The target was the T/G mismatch-specific endonuclease from Pseudomonadota.

Target sequence: MAAIRSRDTKPELIIRKGLHAQGFRFRLQGRDLPGRPDLVFPKYHALLWVHGCFWHGHSCPLFHWPKSREDFWRAKIGRNQERDAATWAAARAAGWRCGVIWECALKGRGRLSPGHDIDSLACWLSSDAVEFCIEGQWIDNAAYPPA

Starting antibody Fv, with its heavy chain (HC) and light chain (LC) each numbered sequentially: VH: EVQLVESGGGLIQPGGSLRLSCVVSGFTVSKNDVSWIRQAPGKGLEWVSVIFDRGNTDYADSVKGRFTISRDSSQNTLYLQMNSLRAEDTAVYYCARDDEKFDAWGQGTLVTVSS VL: DIQMTQSPSPLSASVGDRVTITCQASQDIDNFLNWYQQKPGKAPKLLIHDASTLQAGVPSRFSGSGSGTDFTFTISSLQPEDIATYYCQQNYSYPATFGGGTKVEIK

Backbone model:
């Protein structure tokens, strides 16, 4: 139950189900890989991280600093960001293709159209492109395209 | 008609090396994922290794670092180089087309690792 | 790695009996489960993929059902030629893993 909760966040589950529906197969969590990516795609030599915008301090409208215990949260999120950068660099140096999907691409006002995130990821996996990043679309904190 | 034919099995001492071949007809080895799967005598099935259509590979932990899967597109042949063989590697080795299921298999080749 | 547990093993039944084999995955694998038949001295043969889809040419007496962690393989009326060992296998993630097998015999 606890391990399922840590792996089965709503954004990660959306990605896993969408990829399986399109015929992609993967390993769950790469314990022996830099940063223990959320998904490993052996066929495509690719790693994927599904980042929560709060926990990783994403520069998007879903993130704002907590008003209480600010020193604690700045240190914690800062360590997460440093670890993210080091992890990405290590995986790339080891020859892996690396991707990230931010929570804001999957939910909230900036989310991309239904299925767009999965189609973009599938396109990247099948391509020769080395890196992938998808995030929500915003114009002055409005959903993209503007409503 | 899809056919896979393994060869190269035999008796080898522990620590020895052996190379298995799998000659494929009916599909192109370099345009498909192809796996090795083994079965110890009287035991169940164990996936060993895959080479994917794009040429990258993956291995079971039990053989990683000792076995190398490869292919020769001009001969439409899959190989398994087995080094540092152990008694527990004794098995019938099958090659199989890996299309999210193992839908075509060879007849297997027996590898026996014994003093 | 995802562990697959099969039961029963072994299994004895009479011709005409309904035979049921179960397979349990150590985690949710949706419907990414295949069933194979292996006769003595022969390579495995794929019977069912995606938990319930019969391969072309497989007799309709064979069926599969289930999703998540619990799966069932059924022979509706056992025939003498169905004497074999049956294996489940998950293809949800690498490494691909197999159940321990169920040997079906005629009593």
């Amino acid at each position: 139950m606890a391990a399922i909760r840590s792996r089965d966040t709503k954004p990660e589950l959306i990605i896993r189900k969408g990829l399986h529906a399109q015929g992609f197969r993967f390993r769950l969590q790469g314990r022996d890989l830099p940063g223990r990516p959320d998904l490993v795609f052996p066929k495509y030599h690719a790693l994927l991280w599904v980042h929560g915008c709060f926990w990783h301090g994403h520069s998007c409208p879903l993130f704002h600093w907590p008003k209480s215990r600010e020193d604690f949260w700045r240190a914690k999120i800062g360590r997460n960001q440093e670890r993210d950068a080091a992890t990405w660099a290590a995986a790339r140096a080891a020859g892996w293709r690396c991707g990230v999907i931010w929570e804001c691409a999957l939910k909230g006002r900036g989310r991309l159209s239904p299925g767009h995130d999965i189609d973009s990821l599938a396109c990247w996996l099948s391509s020769d492109a080395v890196e992938f990043c998808i995030e929500g679309q915003w114009i002055d904190n409005a959903a993209y395209p503007p409503a | 008609e899809v056919q896979l034919v393994e060869s190269g099995g035999g008796l080898i001492q522990p620590g020895g090396s052996l190379r298995l071949s799998c000659v494929v007809s009916g599909f192109t080895v370099s345009k498909n994922d192809v796996s090795w799967i083994r079965q110890a005598p009287g035991k169940g099935l164990e996936w060993v290794s895959v080479i994917f259509d794009r040429g990258n590979t993956d291995y079971a932990d039990s053989v990683k670092g000792r076995f190398t899967i490869s292919r020769d597109s001009s001969q439409n042949t899959l190989y398994l180089q087995m080094n540092s063989l152990r008694a527990e590697d004794t098995a019938v080795y099958y090659c199989a087309r890996d299309d999210e299921k193992f839908d075509a298999w060879g007849q297997g080749t027996l590898v026996t690792v014994s003093s | 790695d995802i562990q697959m547990t099969q039961s029963p093993s072994p299994l004895s039944a009479s011709v005409g009996d309904r035979v049921t084999i179960t397979c349990q995955a150590s985690q949710d694998i949706d419907n990414f489960l295949n069933w194979y038949q292996q006769k003595p001295g022969k390579a495995p043969k794929l019977l069912i993929h995606d938990a319930s889809t019969l391969q072309a040419g497989v007799p309709s007496r064979f069926s599969g059902s289930g999703s998540g962690t619990d799966f069932t393989f059924t022979i509706s009326s056992l025939q003498p030629e169905d004497i074999a060992t049956y294996y489940c296998q998950q293809n949800y993630s690498y490494p691909a893993t197999f159940g321990g097998g169920t040997k079906v015999e005629i009593k």

Every structure and binding outcome described here was computed rather than measured.

After the first step changed HC aspartate 33 to tryptophan, the binder was predicted to hold the target far more loosely than the starting design did. HC Asp33 had formed a salt bridge with target Lys43, whereas the variant could not be placed reliably on the target. The bulky ring may have been hard to fit there. The starting design remained the running best.

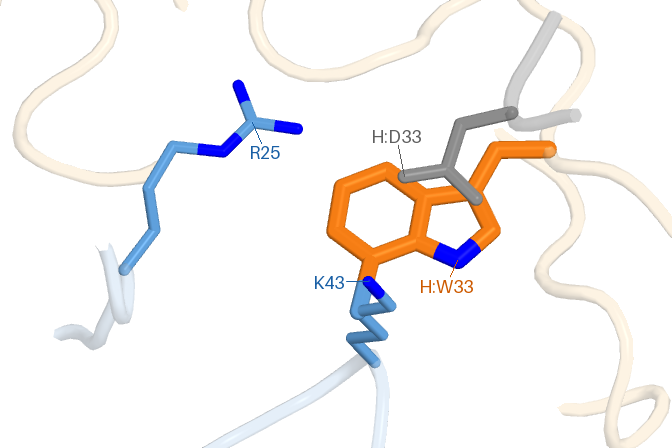
HC aspartate 33 to tryptophan near target Arg25 and Lys43, with the old side chain gray, the new one orange and target residues blue. These views use one predicted model apiece and draw its polar contacts as dashes; the text follows the consensus of the predictions, so the two can differ.

Changing HC aspartate 103 to serine was likely a wash. Neither side chain made a lasting contact with the target. A hydrogen bond appeared elsewhere, between LC Asn91 and target Arg25, but brought no clear advantage, and the edit was dropped.

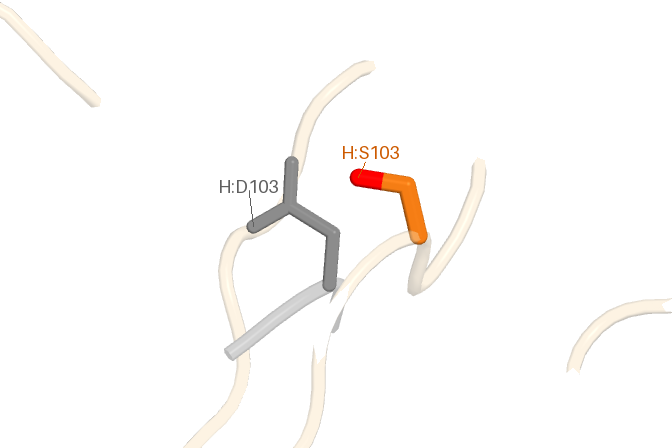
HC aspartate 103 to serine, with no target residue near enough to draw.

Introducing HC arginine 54 to tryptophan with HC glutamate 100 to aspartate sharply decreased predicted affinity. HC Arg54 had hydrogen-bonded to the backbone of target Leu125 and Ser127, while HC Glu100 had formed a salt bridge with target Arg25. The discarded variant gave no trustworthy complex, so neither the large ring nor the shorter acid could be singled out.

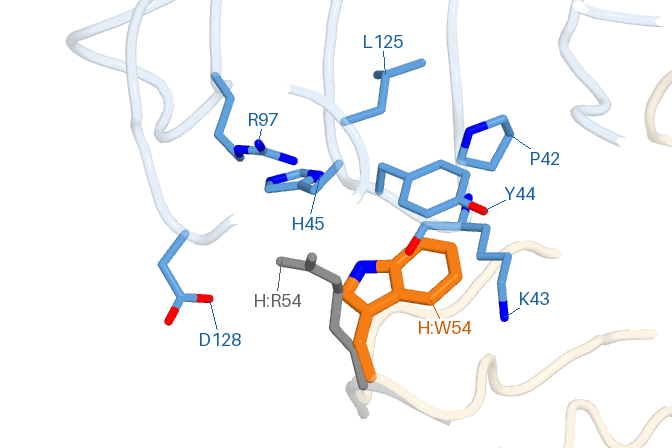
HC arginine 54 to tryptophan, overlaid on the earlier pose near target Lys43, Tyr44, Arg97 and Leu125.

For HC aspartate 53 to tyrosine with HC arginine 54 to tyrosine, the affinity prediction pointed steeply down. The edits removed the acid that paired with target Lys43 and put large rings side by side in one loop. Lost charge or crowding could have been responsible, but no dependable binding arrangement emerged to distinguish them, and the running best stood.

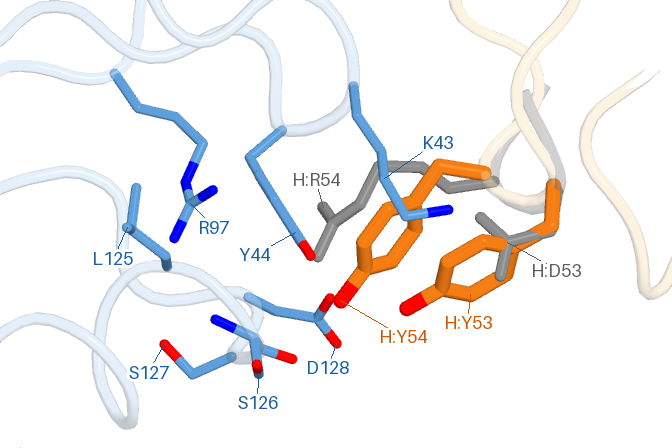
HC aspartate 53 and arginine 54, each to tyrosine, overlaid on the earlier pose near target Lys43, Tyr44 and Arg97.

After HC phenylalanine 52 to leucine and HC aspartate 53 to asparagine, the modelled grip was far looser than that of the running best. HC Phe52 had rested against target Pro42 and Lys43, beside the salt bridge from HC Asp53. Although conservative in appearance, the pair removed both a flat ring and a charge. It left the binder's placement uncertain and was not kept.

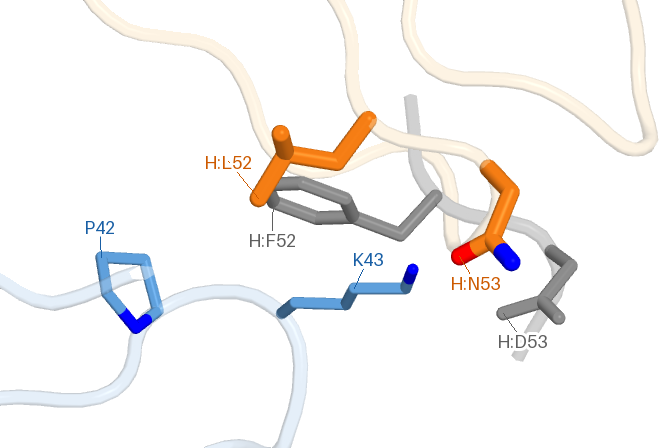
HC phenylalanine 52 to leucine and aspartate 53 to asparagine, beside target Pro42 and Lys43.

Changing HC arginine 54 to isoleucine and HC glutamate 100 to lysine was likely an improvement, and this variant became the running best. HC Arg54 had sat near the like charge of target Arg97; isoleucine instead nestled against target Lys43 and Tyr44. HC Lys100 lay against target Gly23, without the former salt bridge to Arg25.

Among other shifts, LC Asp28 gained a salt bridge with target Lys17, and HC Asp33 lost its bridge to target Lys43, which was therefore apparently dispensable. Trading repulsion for nonpolar packing at HC 54 was a plausible benefit, although neither edit was tested alone.

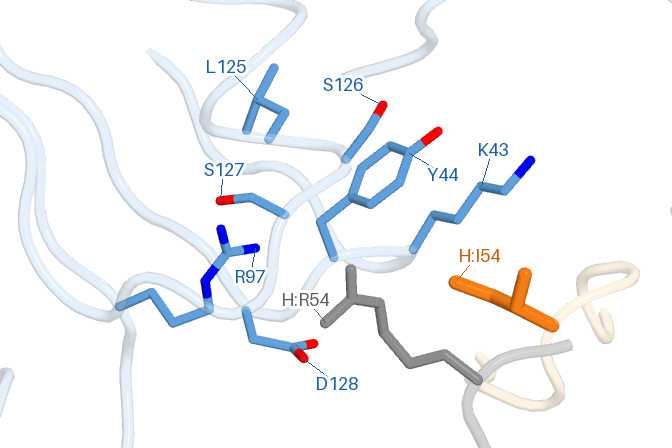
HC arginine 54 to isoleucine, near target Lys43, Tyr44, Arg97 and Leu125.

Introducing HC lysine 100 to phenylalanine decreased the computed affinity, so lysine stayed. The ring kept the contact with target Gly23 and added one with Arg25. These contacts did not explain the loss, but they showed that touching more of the target need not make a better design.

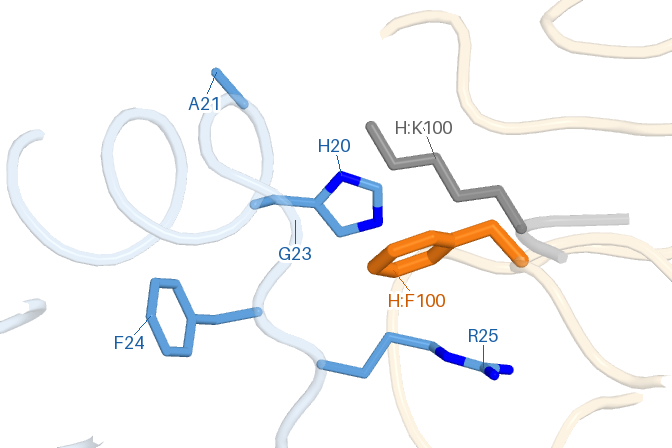
HC lysine 100 to phenylalanine, near target His20, Gly23 and Arg25.

With HC isoleucine 54 to tyrosine and LC tyrosine 92 to glutamine, expected affinity went down. HC Tyr54 touched target Lys43 and Tyr44 as isoleucine had. LC Gln92 lay against target Arg16 and Phe26 but lacked the tyrosine's hydrogen bond to Arg16. New contacts elsewhere, including a hydrogen bond from LC Gln27 to that arginine, did not compensate. Either edit could have been at fault, and both were dropped.

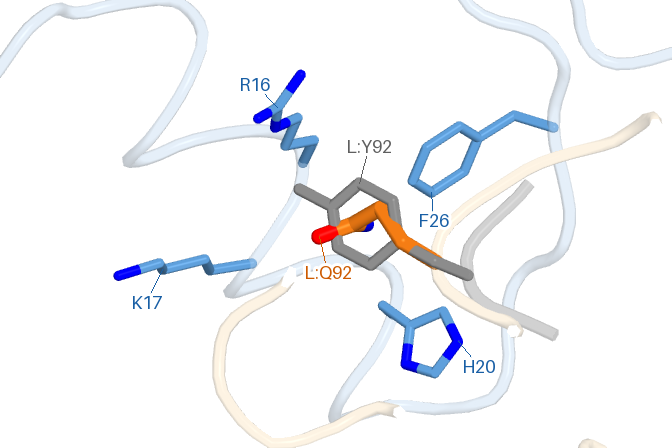
LC tyrosine 92 to glutamine, near target Arg16, His20 and Phe26.

After HC aspartate 53 to glutamate, the binder was predicted to hold on about as tightly as the running best. The longer acid preserved the salt bridge with target Lys43 and also lay along that residue, while HC Asp33 regained its own bridge to it. The position seemed to tolerate either length of acid, and aspartate was retained.

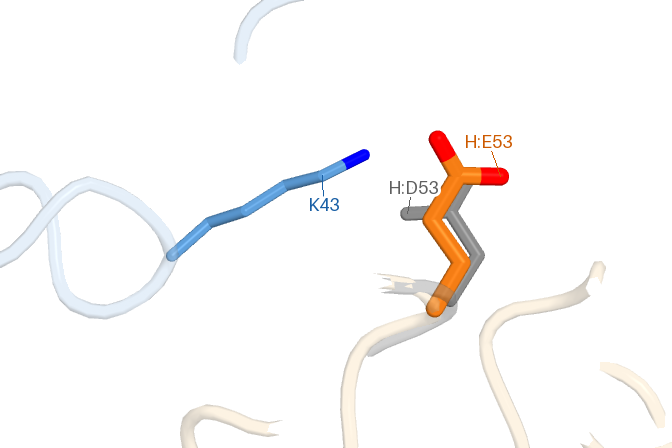
HC aspartate 53 to glutamate, beside target Lys43.

Changing HC tyrosine 59 to glutamine and HC lysine 100 to tyrosine was likely a setback. HC 59 hydrogen-bonded to target Arg27 through its backbone, and that bond survived the swap. HC Tyr100 touched target Gly23 and Arg25 and hydrogen-bonded to the glycine's backbone. The result echoed the earlier phenylalanine there, though this step could not separate the edits. Neither was carried forward.

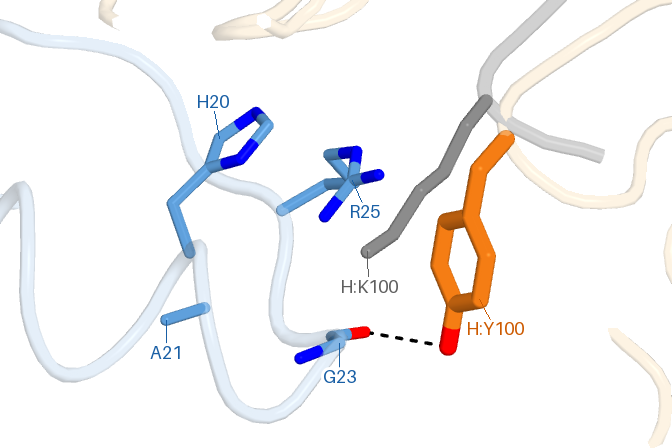
HC lysine 100 to tyrosine, near target His20, Gly23 and Arg25.

Introducing HC lysine 100 to leucine lowered predicted affinity, leaving the running best unchanged. Like phenylalanine, leucine contacted target Gly23 and Arg25, so the trouble was not peculiar to rings. Perhaps this spot suited a flexible side chain with a water-loving tip better than a hydrophobic one.

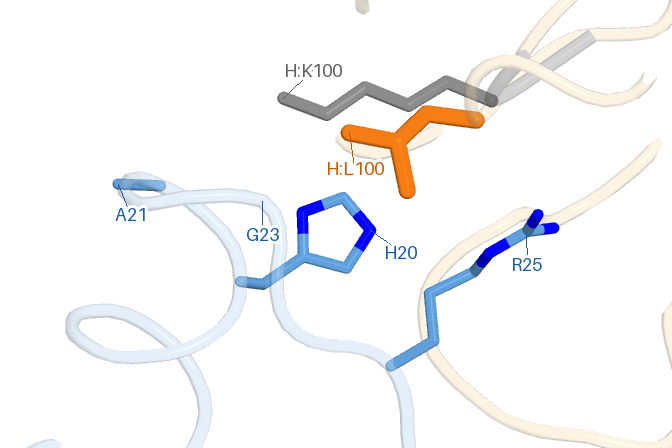
HC lysine 100 to leucine, near target His20, Gly23 and Arg25.

For LC aspartate 30 to histidine with LC proline 95 to isoleucine, the affinity forecast fell. The old residues had only grazed target Lys17 and Arg27, respectively, and their replacements made fuller contact. However, HC Ile54 parted from target Tyr44, HC Asp58 from target Pro42, and HC Tyr59 lost its hydrogen bond to target Arg27. Closer LC packing may have come at the expense of the HC, and the pair was set aside.

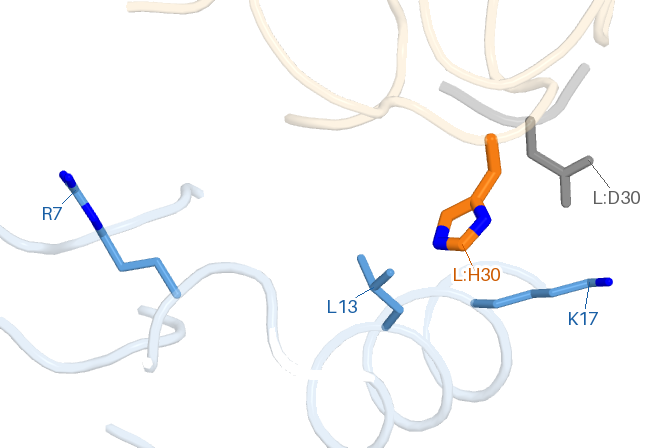
LC aspartate 30 to histidine, near target Arg7, Leu13 and Lys17.

After LC asparagine 91 to serine, the modelled binder held on more tightly than the running best and replaced it. The residue's backbone hydrogen bond switched from target His20 to Arg25. Next door, LC Tyr92 moved from target Phe26 to Leu28, while LC Ser93 also left Phe26 and LC Asp28 lost its bridge to target Lys17. This lone edit earned the credit, possibly because a smaller side chain let the loop settle differently.

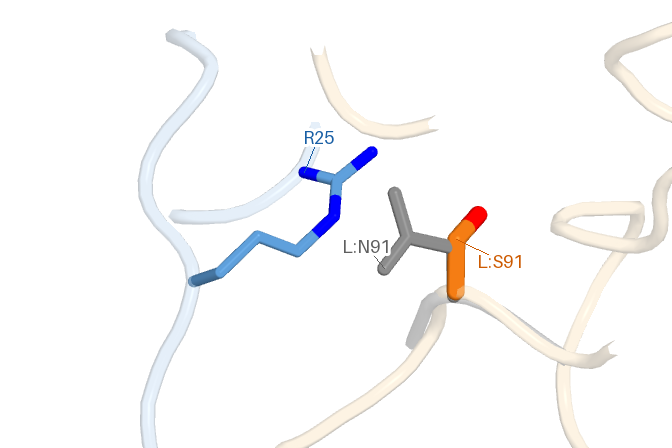
LC asparagine 91 to serine, beside target Arg25.

Changing LC phenylalanine 32 to leucine and LC serine 93 to alanine was likely a gain, and both edits joined the running best. LC Leu32 kept the contact with target His20 but gave up Arg25, and LC Ala93 touched target Leu28 as serine had. A methyl group may have suited that nonpolar neighbor better than a hydroxyl, though the individual contributions remained unknown.

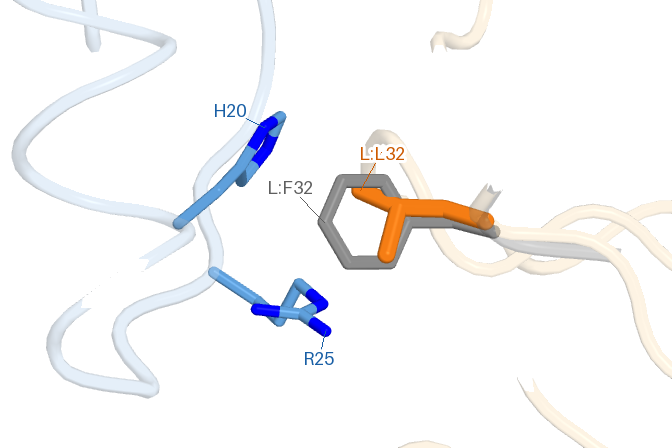
LC phenylalanine 32 to leucine, near target His20 and Arg25.

Introducing LC tyrosine 94 to arginine left predicted affinity essentially unchanged. Arginine preserved the backbone-to-backbone hydrogen bond with target Phe26 and the packing against Phe26 and Arg27, but no longer touched Arg25 or Pro42. The preserved contacts, with a restored bridge between HC Asp33 and target Lys43, may have cushioned the change. Tyrosine stayed.

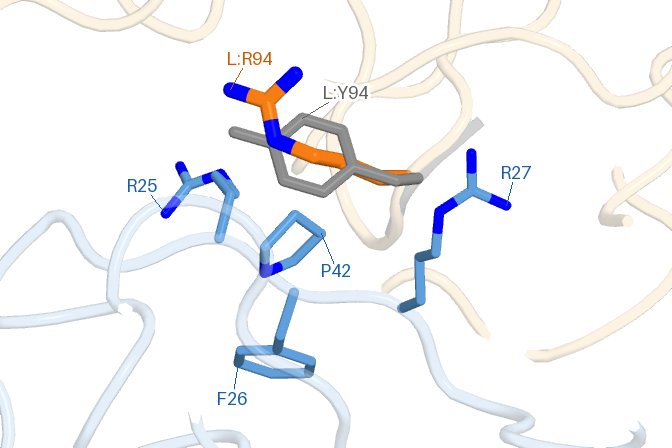
LC tyrosine 94 to arginine, near target Arg25, Phe26, Arg27 and Pro42.

With LC tyrosine 92 to leucine and LC tyrosine 94 to phenylalanine, computed affinity dropped. LC Tyr92 had spanned target Arg16, His20 and Leu28, whereas leucine reached only Phe26. LC Phe94 kept the backbone bond to target Phe26 but lost Arg27 and Pro42. New salt bridges from HC Asp33 and Asp98 to target Arg25 apparently could not offset the reduced packing, and the pair was rejected.

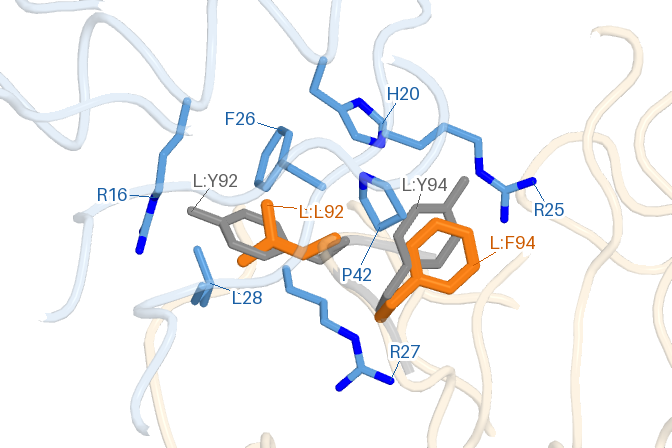
LC tyrosine 92 to leucine and tyrosine 94 to phenylalanine, near target Arg16, His20, Phe26 and Arg27.

The overall best design combined HC arginine 54 to isoleucine, HC glutamate 100 to lysine, LC phenylalanine 32 to leucine, LC asparagine 91 to serine and LC serine 93 to alanine. It was predicted to bind far better than the start, with a confidently modelled interface.

Final sequences: VH: EVQLVESGGGLIQPGGSLRLSCVVSGFTVSKNDVSWIRQAPGKGLEWVSVIFDIGNTDYADSVKGRFTISRDSSQNTLYLQMNSLRAEDTAVYYCARDDKKFDAWGQGTLVTVSS VL: DIQMTQSPSPLSASVGDRVTITCQASQDIDNLLNWYQQKPGKAPKLLIHDASTLQAGVPSRFSGSGSGTDFTFTISSLQPEDIATYYCQQSYAYPATFGGGTKVEIK

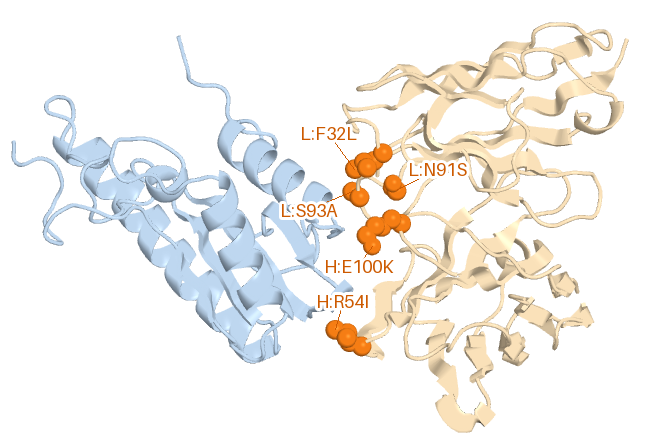
The whole final complex, with the target pale blue, the binder pale orange and side chains that differ from the start as orange spheres.

Against this positively charged surface, the predictions favored well-placed acids mixed with nonpolar packing. HC Asp53 paired with target Lys43, where glutamate served about equally well, HC Asp58 with target Arg27, and LC Asp30 with target Lys17. Around target Pro42, Lys43 and Tyr44, the preferred combination was an aromatic HC Phe52, a branched hydrophobic HC Ile54 and a hydrogen-bonding HC Asn56. At HC 100, beside target Gly23 and Arg25, lysine fared better than phenylalanine or leucine.

On the LC, the predictions favored Leu32 against target His20, small residues at 91 and 93, and a broad Tyr92 across target Arg16, His20 and Leu28. LC 94 bonded to target Phe26 through its backbone and accepted tyrosine or arginine.

The predictions argued against tryptophan at HC 33 and hydrophobic replacements at HC 100. Less certainly, because those edits came in pairs, they also discouraged large rings at HC 54, neutralizing HC 53 or LC 30, and removing the rings at HC 52 or LC 92. Added contacts alone were a poor guide, since several variants gained them and still fared worse.